# Reading an antibody interface, one substitution at a time

Our target is a phosphopantetheine-binding protein from Enterobacterales.

Target sequence: MKILSDINNIKELCSKQINIDKNKFSDKDNLIKLGLDSIGFMQCLYIFQKNGYAITLKDLYLNPTIKGWYKILKNQI

Starting antibody Fv, with VH and VL each numbered sequentially: VH: QVQLVQSGAEVKKPGSSVKVSCKASGYTDTRYLISWVRQAPGQGLEWIGGIFVNSGYTNYNAKFQGRVTITVDKSTTTAYMELSSLRSEDTAVYFCARQDNGLYGFSLDVWGQGTTVTVSS VL: DIQMTQSPSSLSASVGDRVTITCKASQRISKFLAWYQQKPGKAPKFLIYAASKLQSGVPDRFSGSGSGTDFTLTISSLQPEDFATYFCQQFDQFLLTFGQGTKLEIK

A model of the two together, with the target as the first chain:
Amino acid sequence: MKILSDINNIKELCSKQINIDKNKFSDKDNLIKLGLDSIGFMQCLYIFQKNGYAITLKDLYLNPTIKGWYKILKNQI
Amino acid sequence: QVQLVQSGAEVKKPGSSVKVSCKASGYTDTRYLISWVRQAPGQGLEWIGGIFVNSGYTNYNAKFQGRVTITVDKSTTTAYMELSSLRSEDTAVYFCARQDNGLYGFSLDVWGQGTTVTVSS
Amino acid sequence: DIQMTQSPSSLSASVGDRVTITCKASQRISKFLAWYQQKPGKAPKFLIYAASKLQSGVPDRFSGSGSGTDFTLTISSLQPEDFATYFCQQFDQFLLTFGQGTKLEIK
């Protein structure tokens, strides 16, 4: 099962990084404002790259929302 | 305030292993990255690898892949770097350093005092 | 592999001089470039992040600039405590690379 075939998997990853229940924020919320720090960004990037996604730290910062990240990742493998 | 304190100097034989510790104090959570950097006598700084303390995820410089293991014990807030199959060229001062957790900084903002490892036959 | 080449490898200067140290990447890198100061027998001291931003407590005489492949560290008026070795460091995608260092000595 691909970790990122479902937008909820991305949301759960981010929920762990910011320590906010995934049911308590929107897919459109700005993750930086929710408390995602540089360590959280790097861990997400590491997981995406280990799962074979061609994505950069710049991509993650460009639109730091669950929906934004899902859009980038779903257009790949 | 935030400090990294490393274990003491080591003298090792070729072919053996060394395990250096790096204890963090002044921290109340596990949201940081620890990197290991070494410096051979008269030489520059060389990144060995790093670990995300909260998740345990590691990345290594390819030069050291297969010989180095970086770990963390969250209960004691202590990171470890173990380097195996030691050679004379592994003689160096080994530093641990915390990666800054600011949004735009991925720099090593807090450094341990260094641990001298001498590999001699 | 990205290589970081510093220039010069060593430099002699007097108190009050303006000093410029350069750091060149073998290919374009992100703006996540840092500068460190190291005195003999000591751990490196963090000076500058994101190519140009001073860490808290670093004197205003230090400045950084650059982008792409070419970066500089400038000390506008050298003080006795500034004689040290300076390293640049790049970070890209969870990999760190240091320049070889520039030793700044008293003339």

Nothing here is measured in the lab; the structures and the binding effects are all computational predictions.

## 1. VH F52Y

We begin with VH F52Y, which is predicted to bind more loosely than the running best, our starting design. F52 sits in CDR-H2 and rests its ring against the target's I39, M42 and Q43. Tyrosine keeps that ring and adds a hydroxyl, yet the variant cannot be placed reliably on the target. A hydroxyl needs water or a hydrogen-bonding partner, and this largely greasy patch may offer neither.

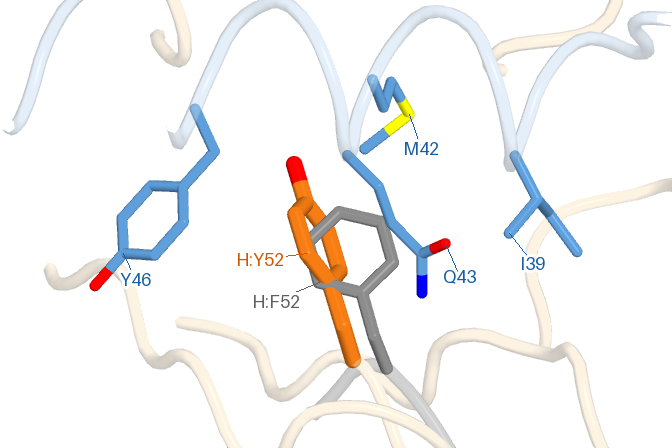
VH F52Y beside target I39, M42, Q43 and Y46, with the old side chain in gray, the new one in orange and target residues in blue. In every panel, a dashed line is a polar contact in that particular model; the text counts only contacts that most of the models share.

## 2. VH N101F

The VH N101F variant, set against the running best, is a far weaker binder in the prediction. N101, in CDR-H3, makes a backbone hydrogen bond to target S38 and leans on I39. With phenylalanine, no dependable binding pose emerges. You might expect a backbone bond to survive a change of side chain, but a bulky ring could push the loop out of position.

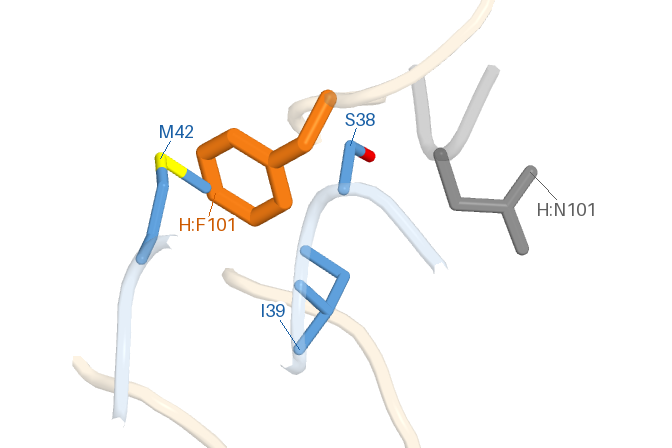
VH N101F, overlaid on the earlier pose, with target S38, I39 and M42.

## 3. VH S55D

When introduced into this binder, VH S55D is predicted to impair binding severely. This CDR-H2 serine forms a hydrogen bond with target Q43, whereas the aspartate variant has no well-defined pose. Aspartate can accept hydrogen bonds, but it lacks serine's donor and brings a charge that is costly to shield from water. Either could matter here.

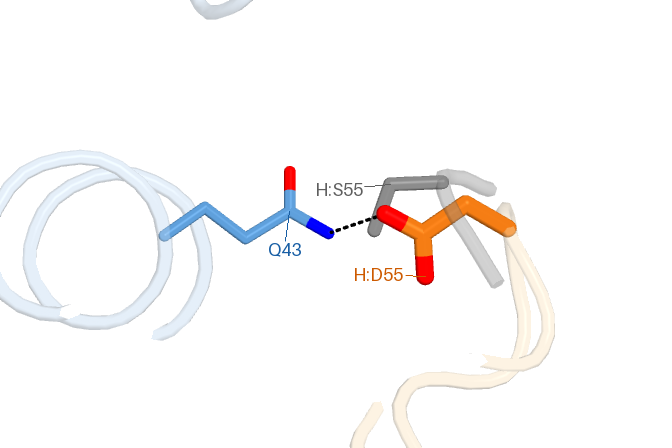
VH S55D beside target Q43.

## 4. VH R31Q

Were the binder to take on VH R31Q, the expected result would be a large loss of binding. We are now in CDR-H1, where R31 forms a salt bridge with target D37. Glutamine is fairly long and polar, but it is neutral, and the arrangement of the complex becomes uncertain. The natural inference is that the charge pair helps hold this loop on the target.

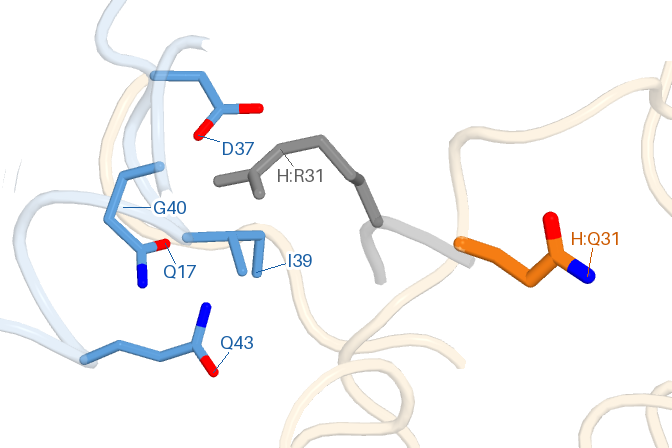
VH R31Q, overlaid on the earlier pose, with target Q17, D37, I39, G40 and Q43.

## 5. VH N54F

Predicted binding with VH N54F worsens sharply. Like its CDR-H2 neighbour S55, N54 hydrogen-bonds to target Q43. A phenylalanine side chain cannot make that bond, and we get no trustworthy pose. Notice that two things change at once: a polar group leaves and a large ring arrives. This variant alone cannot tell us which does the damage.

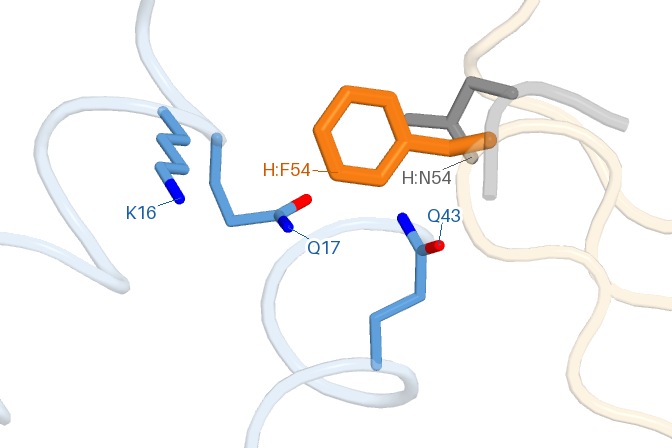
VH N54F, overlaid on the earlier pose, with target K16, Q17 and Q43.

## 6. VH S55Y

Next is VH S55Y, probably indistinguishable from the running best in computed binding. Serine's hydrogen bond to target Q43 gives way to a tyrosine ring lying against that same residue. Around it, VH N54 loses its own bond to Q43, VH F52 trades contact with target I39 for Y46, and VH R31 picks up I39. The gains and losses appear to cancel, and we keep serine.

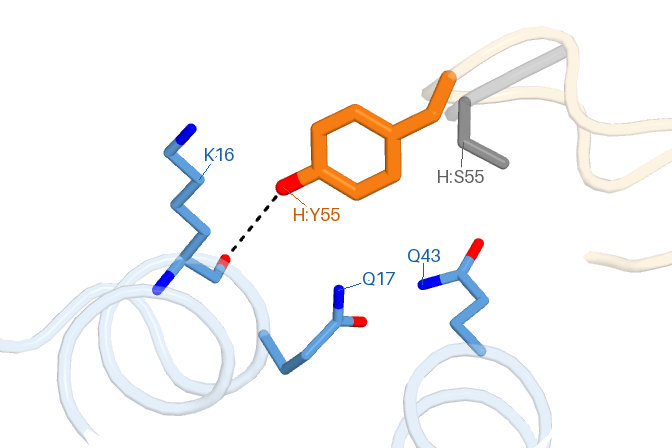
VH S55Y beside target K16, Q17 and Q43.

## 7. VH F52V

Set against the running best, the VH F52V variant is modelled as a weaker binder. Phenylalanine spans target I39, M42 and Q43, while valine leaves the pose unresolved. Valine is hydrophobic too, but it is short and branches close to the backbone. So greasiness alone seems insufficient, and the side chain probably needs the reach to cover this stretch of helix.

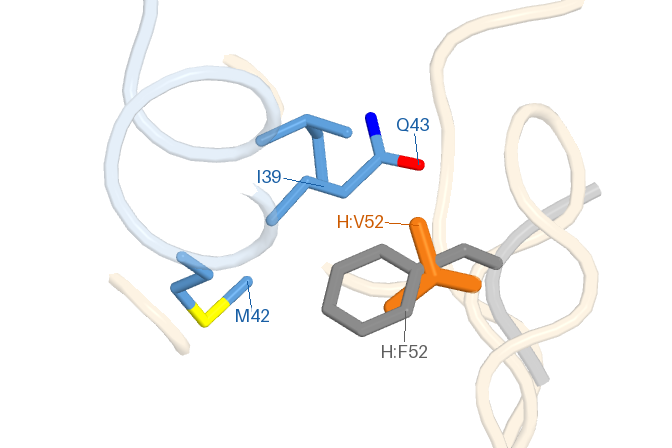
VH F52V, overlaid on the earlier pose, with target I39, M42 and Q43.

## 8. VH F52M

Introducing VH F52M impairs predicted binding to the target. Methionine offers more reach than valine, yet no reliable arrangement replaces the ring's contacts with target I39, M42 and Q43. Think of the difference in shape: a flexible chain gives up more freedom when it packs, and it has no broad, flat face. That may be why phenylalanine fares better.

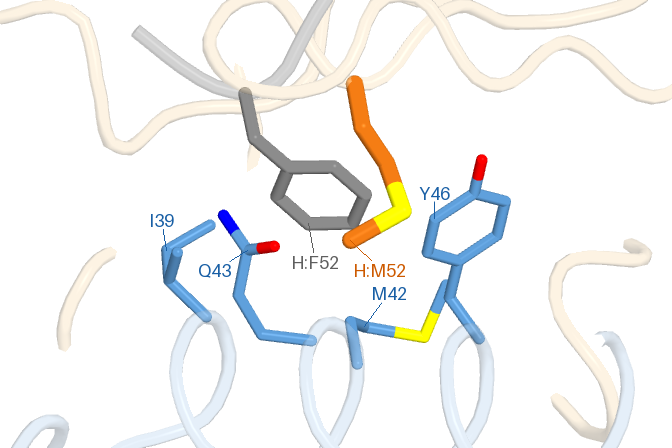
VH F52M beside target I39, M42, Q43 and Y46.

## 9. VH F52H

If the binder took on VH F52H, we would expect a large loss of binding. Histidine offers a flat ring to target I39, M42 and Q43, but a smaller and much more polar one, and the antibody's placement becomes unclear. Taken with tyrosine, valine and methionine, this suggests that the site favors both the shape and the nonpolar character of phenylalanine.

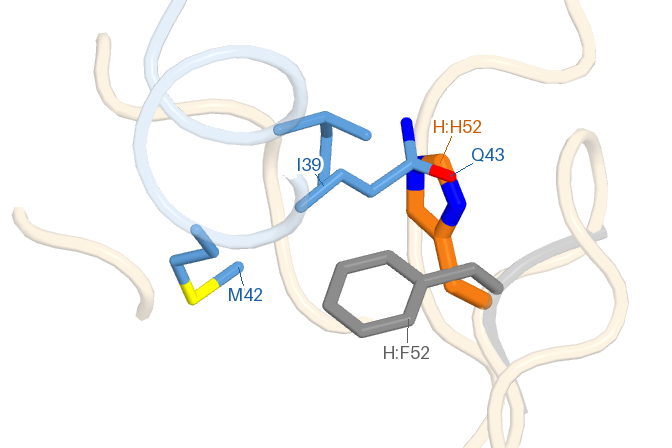
VH F52H, overlaid on the earlier pose, with target I39, M42 and Q43.

## 10. VH S55H

With VH S55H, computed binding falls steeply. Histidine could in principle replace serine's hydrogen bond to target Q43, but no convincing pose appears. We cannot simply blame size, because the larger tyrosine is tolerated here. The precise geometry and solvation of the polar group may matter, though the contacts do not settle it.

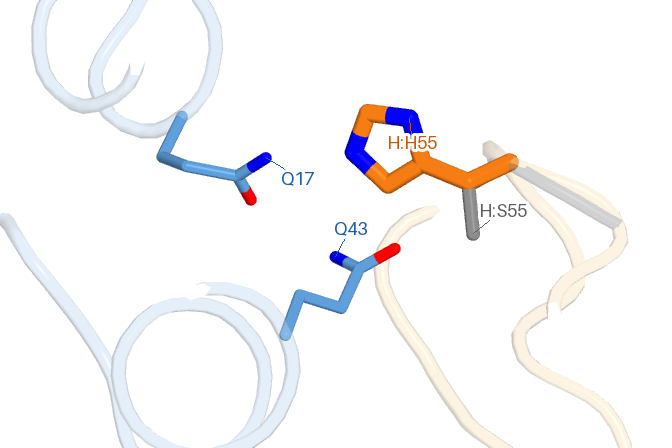
VH S55H, overlaid on the earlier pose, with target Q17 and Q43.

## 11. VH R31S

Now take VH R31S, predicted to be looser than the running best. Serine has neither the length nor the charge to reproduce arginine's salt bridge with target D37, and the pose is again in doubt. The penalty is milder than with glutamine, for reasons the contacts don't reveal, but both results point toward the value of that charge pair.

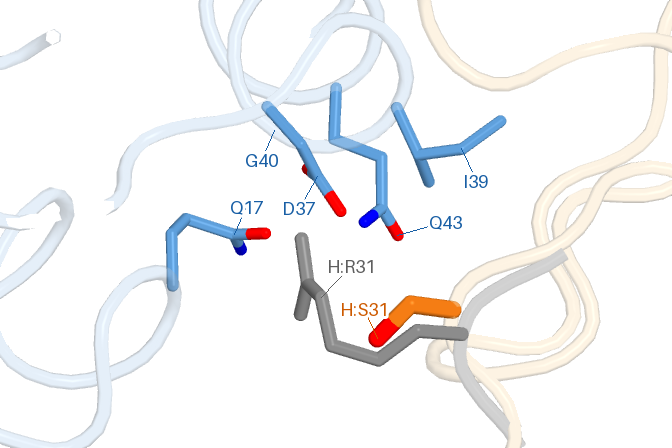
VH R31S, overlaid on the earlier pose, with target Q17, D37, I39, G40 and Q43.

## 12. VL F32Y

The VL F32Y variant, compared with the running best, is predicted to be a much weaker binder. F32, in CDR-L1, lies against target L57, a simple pairing of nonpolar side chains. Add a hydroxyl, and the complex can no longer be modelled with confidence. Perhaps the extra oxygen has no room, or perhaps it would be buried without a partner.

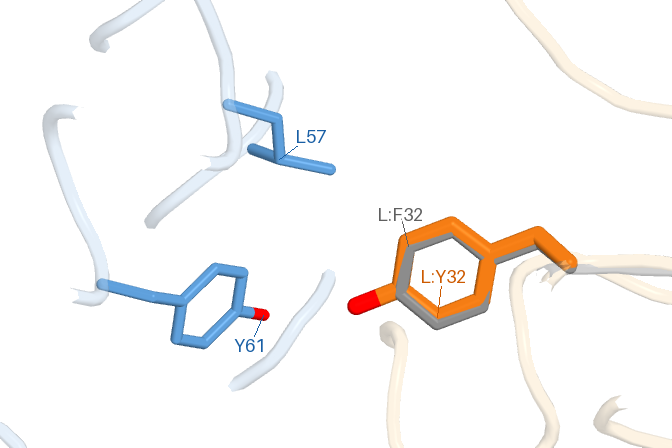
VL F32Y, overlaid on the earlier pose, with target L57 and Y61.

## 13. VH R31A

When we introduce VH R31A, modelled binding is badly impaired. Alanine cuts the side chain back to a methyl group, leaving nothing to pair with target D37, and no clear pose remains. Glutamine, serine and alanine differ in size and polarity, but all remove the positive charge, which is the likeliest common cause.

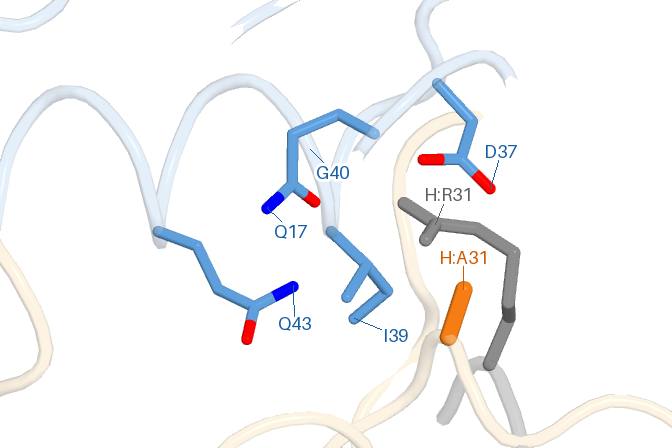
VH R31A, overlaid on the earlier pose, with target Q17, D37, I39, G40 and Q43.

## 14. VH T58K

Were the binder to take on VH T58K, the predicted result would be an improvement in binding. T58, in CDR-H2, makes a backbone hydrogen bond to target Y46, whereas lysine only grazes that residue. Meanwhile VH Y57 gains contact with target Q43, and VH N54 loses its hydrogen bond there. The benefit may come from the loop settling differently, since lysine itself adds little contact.

That N54 bond therefore looks dispensable, so bulk is the likelier trouble with N54F. We carry T58K forward in the new running best.

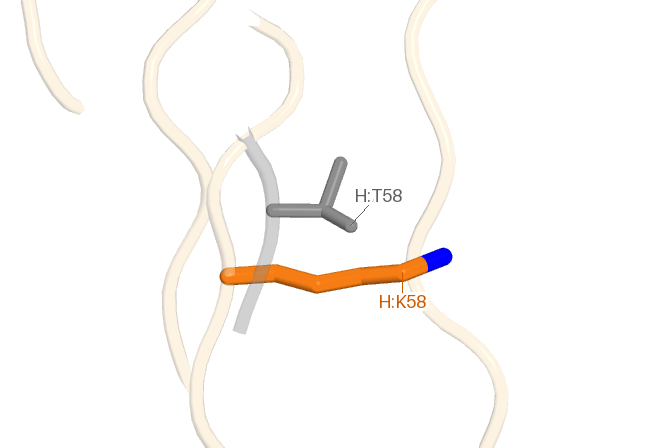
VH T58K, with no target residue near enough to be drawn.

## 15. VH G105S

Binding with VH G105S improves in the prediction. At this CDR-H3 position, glycine and serine both just brush target S38, so the contacts don't explain the gain. One possibility is that serine restricts a backbone that glycine leaves flexible, helping the loop hold its bound shape. G105S joins T58K in the running best.

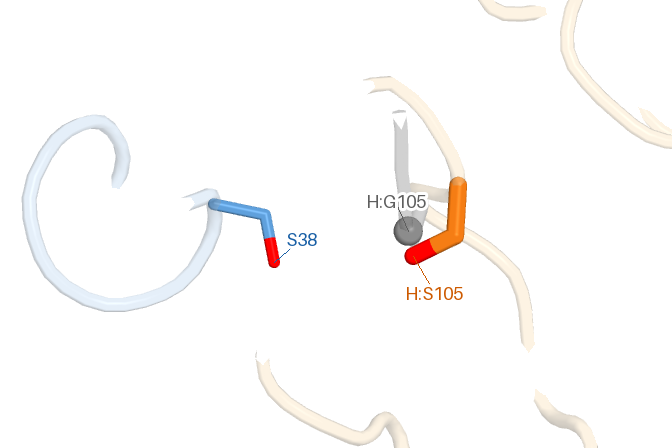
VH G105S beside target S38.

## 16. VH R31Y

Consider VH R31Y, computed to be far looser than the running best. The salt bridge to target D37 disappears, and the antibody adopts a different pose, with the tyrosine against target K58, Y61 and L62. Those new contacts belong to a rearranged complex that fares much worse overall. Arginine may therefore help set the antibody's orientation, and we keep it.

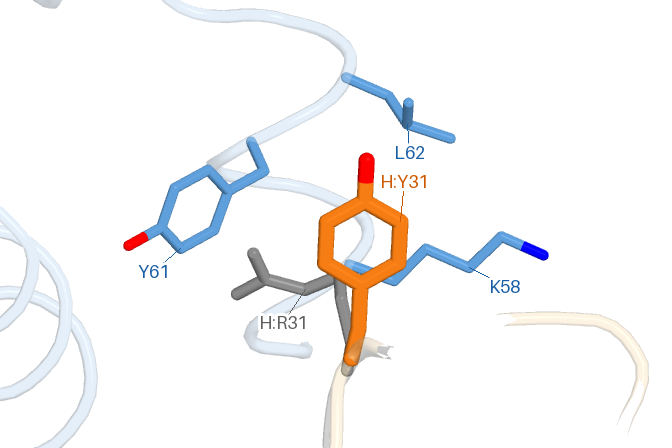
VH R31Y, with the earlier binder overlaid on the new pose, beside target K58, Y61 and L62.

## 17. VH Y104R

The VH Y104R variant, set against the running best, is a stronger predicted binder. Y104, in CDR-H3, rests on target Y61, while the arginine makes no lasting contact with the target. The gains appear on the other chain: VL R28 meets target K58, VL D92 meets L57, and VL F94 makes a backbone hydrogen bond to Q49. Removing the ring may let VL sit closer, so the effect looks indirect. We carry Y104R forward.

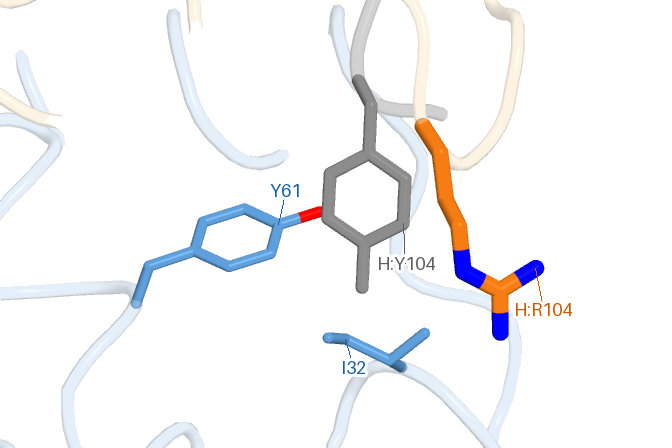
VH Y104R with target I32 and Y61.

## 18. VH F106S

Introduced into this binder, VH F106S greatly impairs predicted binding. F106 reaches from CDR-H3 to target S38, M42, L57 and Y61, bridging separate helical stretches. With serine, we have no credible pose. A small polar side chain probably leaves this largely hydrophobic space unfilled, so phenylalanine stays.

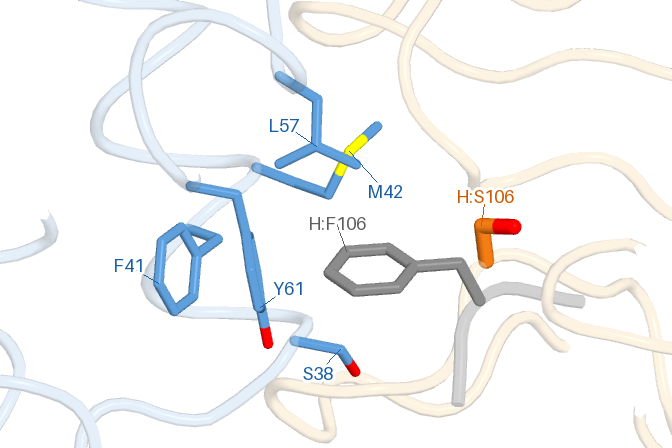
VH F106S, overlaid on the earlier pose, with target S38, F41, M42, L57 and Y61.

## What this target wants from a binder

The overall best design carries VH T58K, G105S and Y104R. It is predicted to bind far better than the start, and its interface is modelled with confidence.

Final sequence: VH: QVQLVQSGAEVKKPGSSVKVSCKASGYTDTRYLISWVRQAPGQGLEWIGGIFVNSGYKNYNAKFQGRVTITVDKSTTTAYMELSSLRSEDTAVYFCARQDNGLRSFSLDVWGQGTTVTVSS VL: DIQMTQSPSSLSASVGDRVTITCKASQRISKFLAWYQQKPGKAPKFLIYAASKLQSGVPDRFSGSGSGTDFTLTISSLQPEDFATYFCQQFDQFLLTFGQGTKLEIK

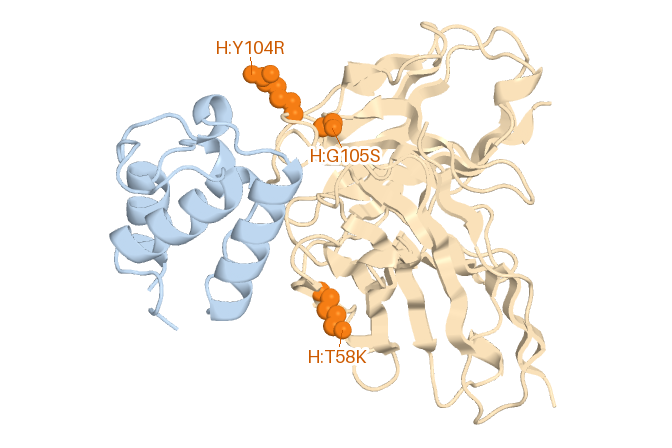
The whole final complex, with the target in pale blue, the binder in pale orange and side chains that differ from the start as orange spheres.

So what should we take away? First, the predictions favor phenylalanine against the target's hydrophobic surface: VH F52 on I39 and M42, VH F106 among M42, L57 and Y61, and VL F32 on L57 and Y61. Every replacement tried at these positions lowers predicted binding, even tyrosine at VH 52 and VL 32. VH Y57, VL F91 and VL F94 extend the aromatic coverage around target M42, Y46 and I47, though no variant tests them.

Second, they favor specific polar partners. VH R31 pairs with target D37, and every neutral replacement tried fares worse. VH S55 bonds to target Q43, where tyrosine is tolerated but aspartate and histidine are not. In the final model, CDR-H3 surrounds target S38 with hydrogen bonds, mostly from its backbone and including one from S105, while VL D92 bonds to the backbone of target L57 and K58.

Finally, they favor lysine at VH 58, serine at VH 105 and arginine at VH 104, which may help mainly through how the loops and chains sit. To follow these predictions, keep the nonpolar rings and the salt bridge, avoid phenylalanine at VH 54 and VH 101, and judge each substitution by what happens across the whole interface.